How does a binder grip a helical surface where greasy side chains sit among charged ones? This site on a CHAD domain-containing protein from Paraburkholderia mixes leucines, phenylalanines and a tyrosine with lysines, an arginine and a glutamate. Covering hydrophobic surface releases ordered water, while burying a charge without a partner costs energy.

Our binder is a nanobody. Every structure and outcome here comes from a computational prediction, with no experiment behind it.

The target: MSTSSARTPLTKFAQKRVTAAQDQLKKRMHRASKASSSDYSSYHDVRKAGKKVRYLIEFFEPVLKKKQRQSLKNLKQLQKRFGALNDVVASRDLLDAHRASLPDGVDAKAALRALKKKQIRRIKAASKLL

The starting nanobody: QVQLVESGGGLVQAGGSLRLSCAASGYTLDDSIVGWFRQAPGKEREGVAAMEISDGSTLYADSVKGRFTISRDKGKNTVYLQMDSLKPEDTATYYCAALNIDDQSPALLHWGQGTQVTVSS

Predicted structure:
Amino acid sequence: MSTSSARTPLTKFAQKRVTAAQDQLKKRMHRASKASSSDYSSYHDVRKAGKKVRYLIEFFEPVLKKKQRQSLKNLKQLQKRFGALNDVVASRDLLDAHRASLPDGVDAKAALRALKKKQIRRIKAASKLL
Amino acid sequence: QVQLVESGGGLVQAGGSLRLSCAASGYTLDDSIVGWFRQAPGKEREGVAAMEISDGSTLYADSVKGRFTISRDKGKNTVYLQMDSLKPEDTATYYCAALNIDDQSPALLHWGQGTQVTVSS
Repeated sequence: MSTSSARTPLTKFAQKRVTAAQDQLKKRMHRASKASSSDYSSYHDVRKAGKKVRYLIEFFEPVLKKKQRQSLKNLKQLQKRFGALNDVVASRDLLDAHRASLPDGVDAKAALRALKKKQIRRIKAASKLL
Repeated sequence: QVQLVESGGGLVQAGGSLRLSCAASGYTLDDSIVGWFRQAPGKEREGVAAMEISDGSTLYADSVKGRFTISRDKGKNTVYLQMDSLKPEDTATYYCAALNIDDQSPALLHWGQGTQVTVSS
């Protein structure tokens, strides 16, 4: 009979889901560390995987083991740097999509070049966490 | 468009009771884990209770075990938090959140706007 473990099925679910999400994050980070620095999609995958781990830890905090909880500070730092990169990519995409609608006097080419330089700097900062 | 709306907060004397409601619209909670969280001024948000809606399994923070009960009404797409034997330390803004997890995709997490609970001595 499963009398010893059946009483807390949500607790076991929570612990297993956090562990699985952490393993996926490690795999995505490893893949990104090997990718070309111009390959934003692998950095985007790390950002998504990190967000999933953070949500699970925050949601299930009362029943997580100490080791699982202690990664939250590192995840917040990762989210900050990878989020900043995503913001630049989103800004480039938005500016590029609406070039024809820009007010007179706006130099879209110069703005896109400046955002590209910022993206490169933010990729470099994010890669240090890999 | 998903919305979670908390209600039932208020001012209550220590030892009293309140029942919070979390009603979902634009989204069925049937496959969700729903949690109650609280945040007091100057403190980090902490988990209070959670339920897997499909099977009714629950968890509670140690600080509220035996005093708080999470429950559901699937027909009303609503989750409740019955709070008994309230203490001043329970004073906080209470939030509900719905979490959907799929092994192949990012987790989906929706938050309510919160309801204030104040327990006076």

Numbering runs sequentially along each chain, without an antibody scheme. Mutated residues always belong to the nanobody, and the residues they touch belong to the target. Each variant is compared with the parent, the best design so far, and its mutations carry forward only if it does better.

We begin with L108S in CDR3, where the leucine has no stable contact with the target. The variant is predicted to be a better binder and becomes the parent. The serine only grazes Y55, so the contacts don't explain the gain.

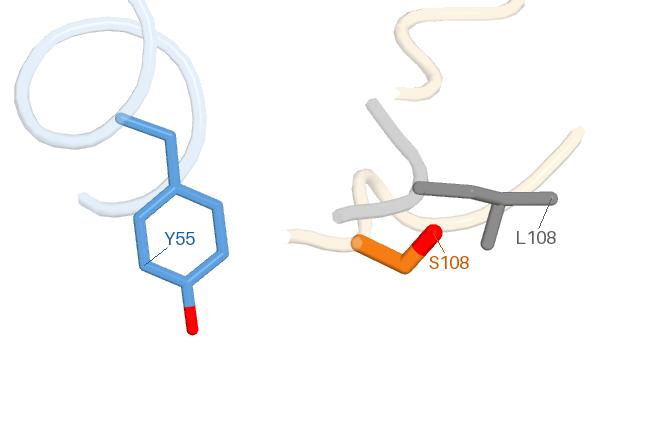
L108S beside target Y55, with the old side chain gray, the new one orange and the target blue. In every panel, a dashed line is a polar contact in that particular model; a bond that most other predictions lack is treated as absent in the text.

I33P and I101M change a CDR1 isoleucine lying against F13, F59 and F60, and a CDR3 isoleucine against R17 and L56. Predicted binding drops sharply, and the complex cannot be placed reliably. Proline may distort the backbone beside the aromatic rings, though the methionine could share the blame.

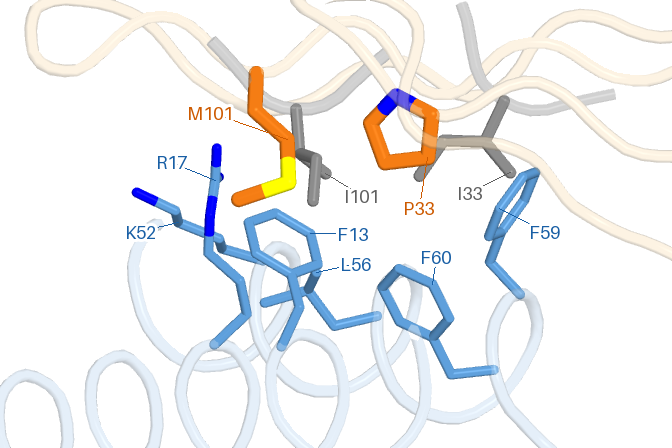
I33P and I101M with target F13, R17, L56, F59 and F60.

V34I enlarges a CDR1 residue that brushes F59. This nanobody is expected to stick about as well as the parent. Isoleucine makes the same light contact, so its extra carbon probably adds little.

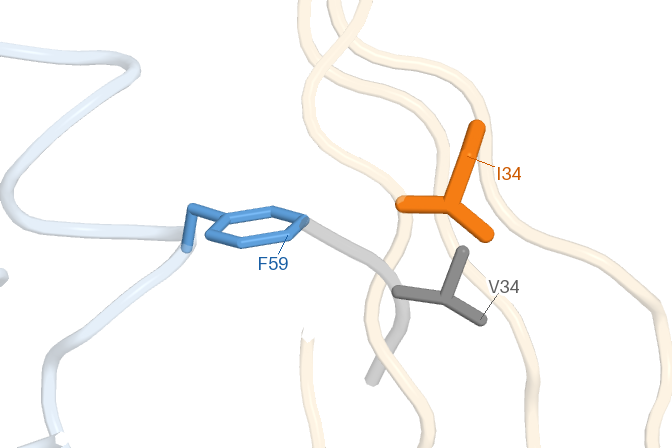
V34I near target F59.

I33F puts a ring where isoleucine meets F13, F59 and F60, and G35Q adds a side chain where glycine skims F59. Together they appear to leave predicted binding unchanged. F33 keeps F13 and F59, while Q35 rests against F59 and F60 and hydrogen-bonds to the F59 backbone. Nanobody F37 also reaches P62. The cost of burying a polar amide may offset these additions.

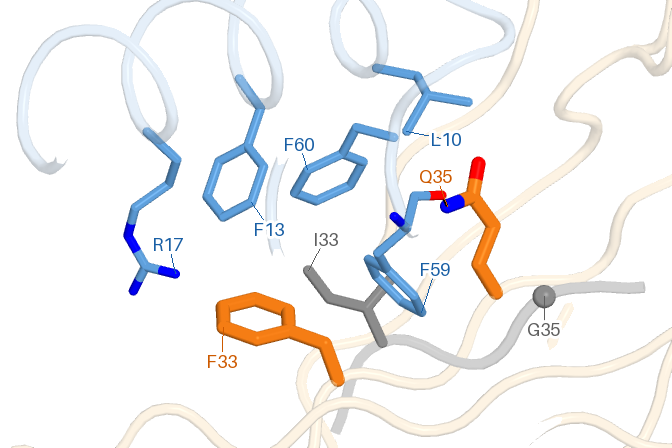
I33F and G35Q with target F13, F59 and F60.

L109E swaps an acid for the CDR3 leucine covering Y55 and F59. What it produces is far weaker predicted binding, with no dependable pose. A carboxylate is probably too costly to strip of water against two aromatic rings.

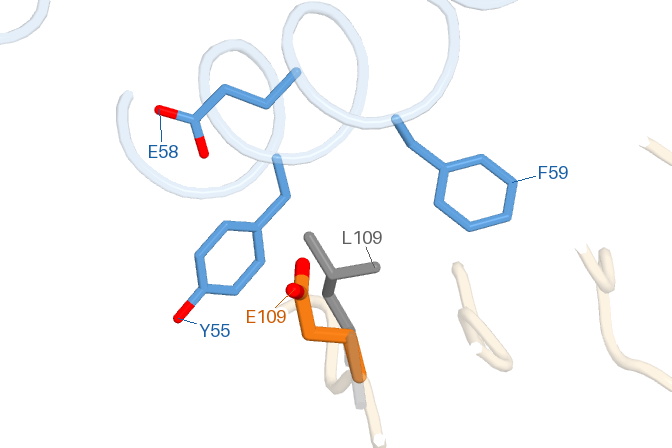
L109E with target Y55, E58 and F59.

M51I alters a CDR2 methionine that just reaches L10. The modelled complex binds about as tightly as the parent's. Isoleucine loses that touch, suggesting it matters little.

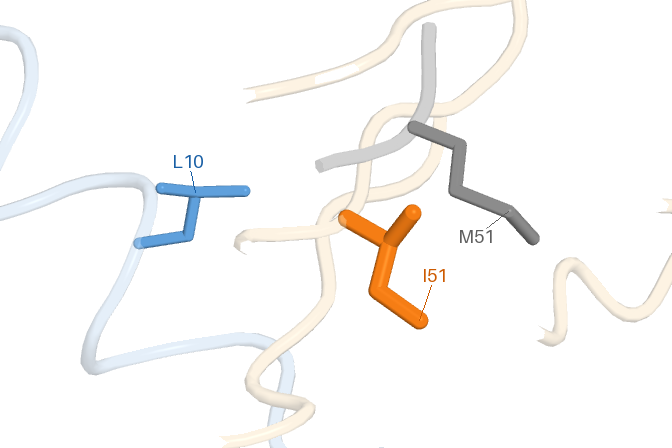
M51I near target L10.

I33L reshapes the side chain against F13, F59 and F60, while D55W replaces a CDR2 aspartate with no lasting contact. The variant is predicted to be about as good a binder as the parent. Leucine keeps all three rings, and the tryptophan finds no partner, so the interface seems largely preserved.

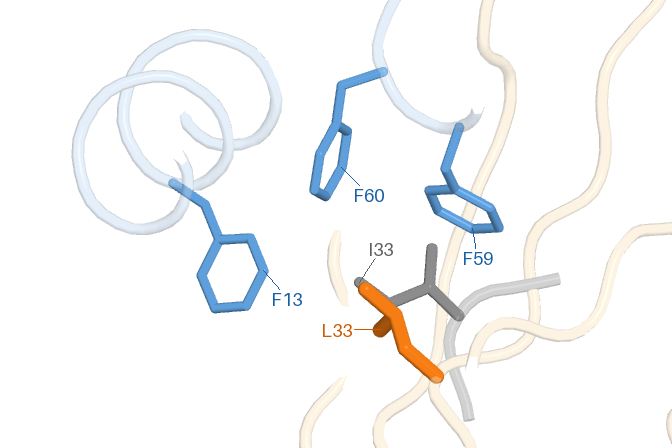
I33L with target F13, F59 and F60.

S57T changes a CDR2 serine grazing L10, and L99Q a CDR3 leucine pressed against Y55 and F59. Computed binding falls steeply, leaving no trustworthy pose. A polar amide in a greasy contact is the likelier culprit, but neither mutation is tested alone.

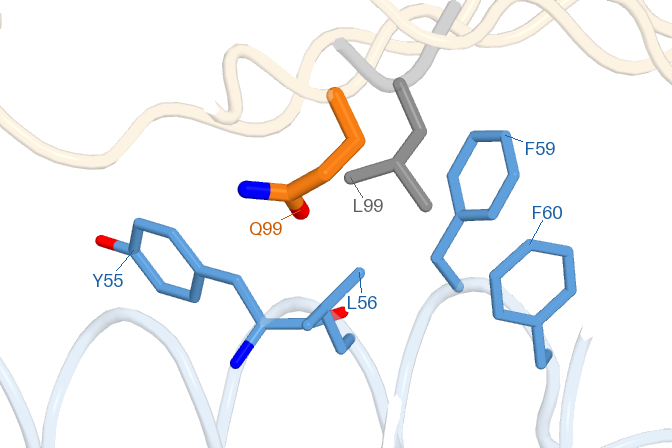
L99Q with target Y55, L56, F59 and F60.

L59W enlarges the CDR2 leucine touching L10 and V63, while S108L restores leucine where serine brushes Y55. This nanobody is expected to hold on about as well as the parent. W59 covers T8, L10 and F13, L108 grazes Y55, and nanobody F37 gains P62. The tryptophan might be compensating for the undoing of L108S.

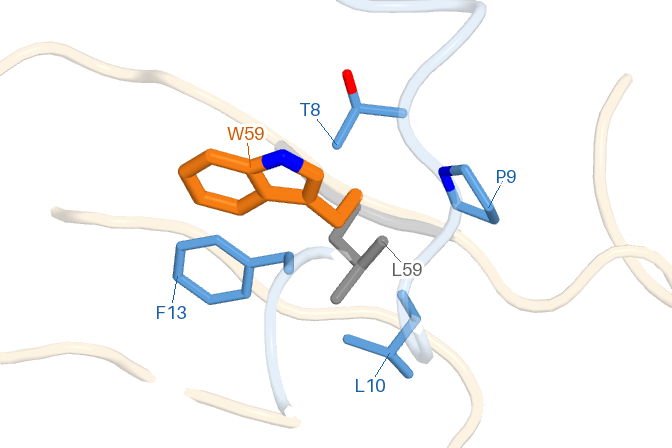
L59W with target T8, P9, L10 and F13, the old binder overlaid on the new pose.

V34P replaces the valine skimming F59, and L99F the leucine on Y55 and F59. The pair appears to impair predicted binding severely, and no convincing pose emerges. Proline could disrupt the backbone, the rigid ring could crowd the target, or both.

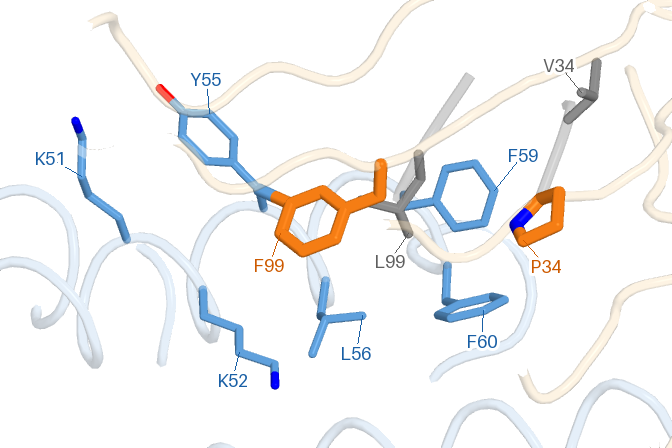
V34P and L99F with target Y55, L56, F59 and F60.

G35N alone replaces the glycine beside F59. The result is much weaker predicted binding and an uncertain pose. Size alone can't explain it, since the larger glutamine is tolerated alongside I33F. Perhaps asparagine is too short to reach the backbone hydrogen bond that glutamine makes.

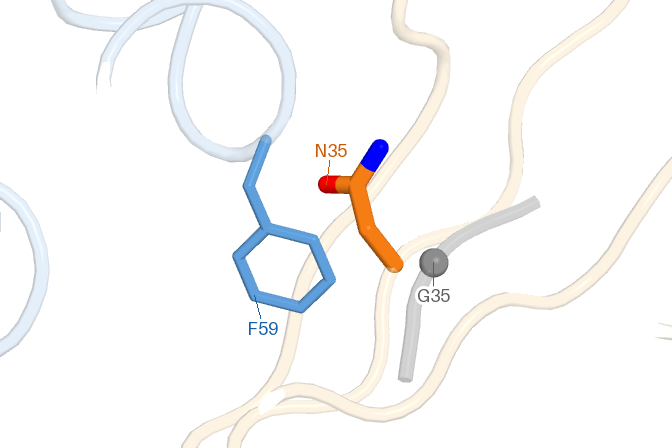
G35N near target F59.

S57T and T58A change CDR2 neighbours that each lightly touch L10. The modelled complex binds far more tightly, and this variant becomes the parent. Neither new residue keeps a steady contact, but elsewhere nanobody F37 gains P62, L59 gains P9 and A107 gains K51. The pair may act indirectly, letting the nanobody settle differently across the site.

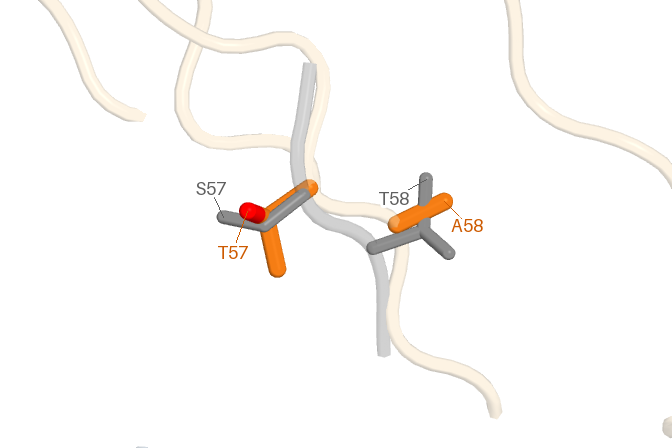
S57T and T58A, with the old binder overlaid on the new pose.

G35E puts an acid at the glycine beside F59, and L99W enlarges the leucine now touching Y55, L56 and F59. The variant is predicted to be a far worse binder, with no reliable placement. Buried charge and excess bulk are both plausible causes.

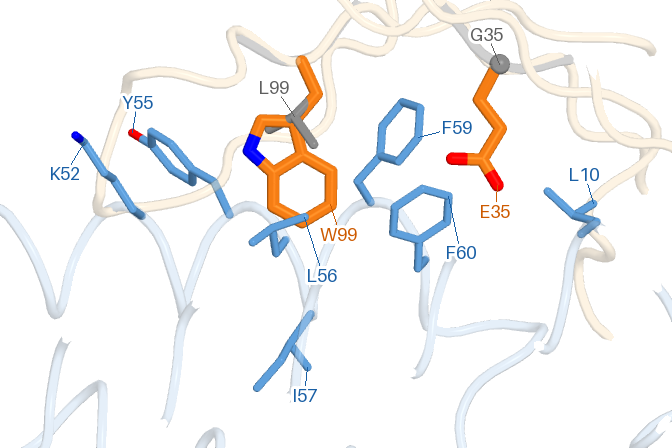
G35E and L99W overlaid on the earlier design's pose, with target Y55, L56, F59 and F60.

S108V changes the serine grazing Y55, and L109Q the leucine against Y55, E58 and F59. Predicted binding is reduced. V108 still grazes Y55, and Q109 keeps both rings and hydrogen-bonds to the Y55 backbone. Nanobody L59 trades P9 for T8, which nanobody D62 lets go. The hydrogen bond may not repay the loss of a hydrophobic side chain, though valine could contribute.

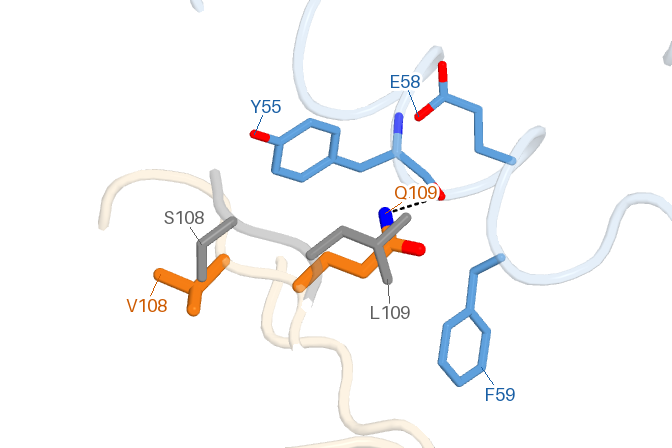
S108V and L109Q with target Y55, E58 and F59.

In CDR3, A97I enlarges an alanine on F59, and I101L reshapes the isoleucine on K52 and L56. This nanobody is expected to stick less well than the parent. Both positions keep their partners, and nanobody Y60 gains a backbone hydrogen bond with L10, but nanobody L59 loses P9 and A107 loses K52. The new shapes may nudge the binder out of its best fit.

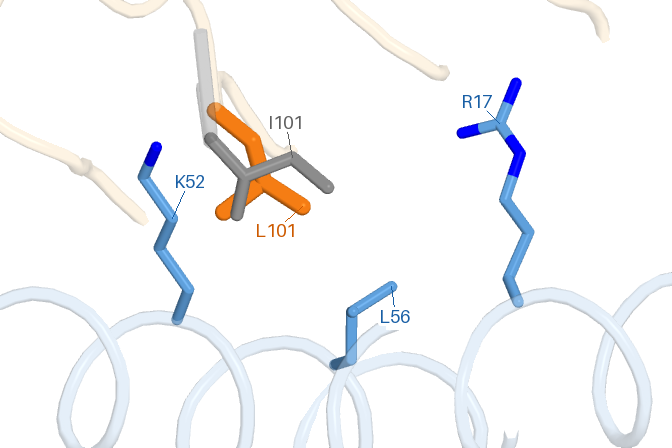
I101L with target R17, K52 and L56.

I33F returns, at an isoleucine now touching F13 and F59, together with L109G, which removes the side chain on Y55, E58 and F59. The combination appears to weaken predicted binding greatly. F33 adds F60, but G109 holds nothing, nanobody D103 loses its salt bridge to K52, and A107 leaves K51 and K52. Since I33F is tolerated alongside G35Q, the missing leucine is the stronger suspect.

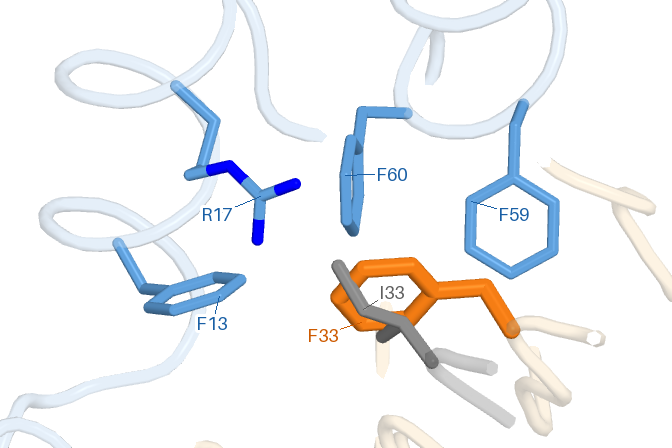
I33F with target F13, R17, F59 and F60.

L99V shortens the leucine on Y55, L56 and F59, and D102S replaces a CDR3 aspartate brushing K52. They produce tighter predicted binding, and both carry forward. Valine keeps all three partners, serine still brushes K52, and nanobody I33 regains F60. A smaller hydrophobe may allow a closer fit, although the credit can't be separated from D102S.

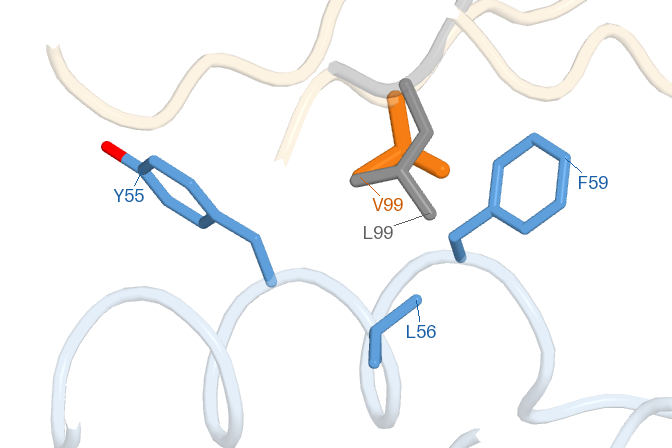
L99V with target Y55, L56 and F59.

V34I again changes the valine near F59, now with E52K, which reverses the charge of a CDR2 glutamate salt-bridged to R17. The modelled complex binds about as tightly as the parent's. I34 still skims F59, and the new lysine sits near the positive R17. That bridge may contribute little, perhaps because water screens it.

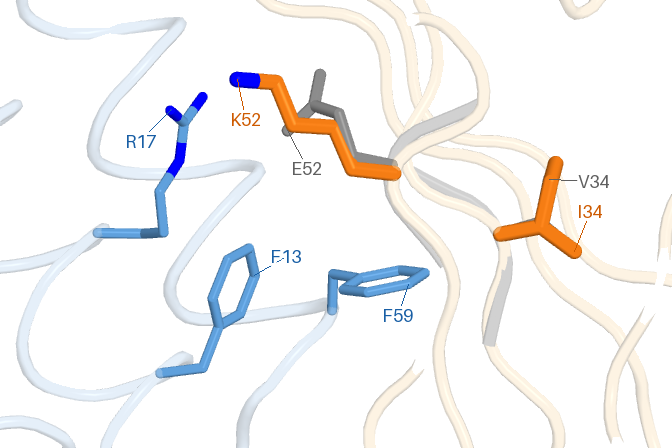
V34I and E52K with target F13, R17 and F59.

The best design carries S57T, T58A, L99V, D102S and L108S. It has a confidently modelled interface and is predicted to bind far better than the starting nanobody.

Its sequence: QVQLVESGGGLVQAGGSLRLSCAASGYTLDDSIVGWFRQAPGKEREGVAAMEISDGTALYADSVKGRFTISRDKGKNTVYLQMDSLKPEDTATYYCAAVNISDQSPASLHWGQGTQVTVSS

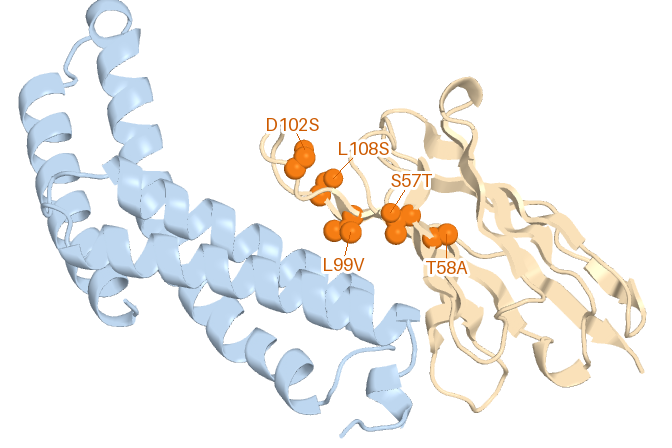
The final complex, target pale blue and nanobody pale orange, with side chains that differ from the start as orange spheres.

The predictions favor a snug hydrophobic cover around target F59, built from nanobody I33, F37, A97, V99 and L109. Position 109 does best with leucine, and 99 with valine or leucine, while 33 accepts several hydrophobic shapes in the combinations tried. Around that core, nanobody L59 covers target P9, L10 and F13, and nanobody I101, D103 and A107 gather around target K52, with D103 supplying a salt bridge.

They disfavor polar residues or glycine at nanobody position 109, and asparagine at 35. Variants with prolines in CDR1, glutamine or aromatics at 99, or extra bulk at 97 also fare poorly, though always with a second mutation. Extra hydrogen bonds are no guarantee of progress. The predicted gains come from keeping the core hydrophobic and compact while making small changes at its edges.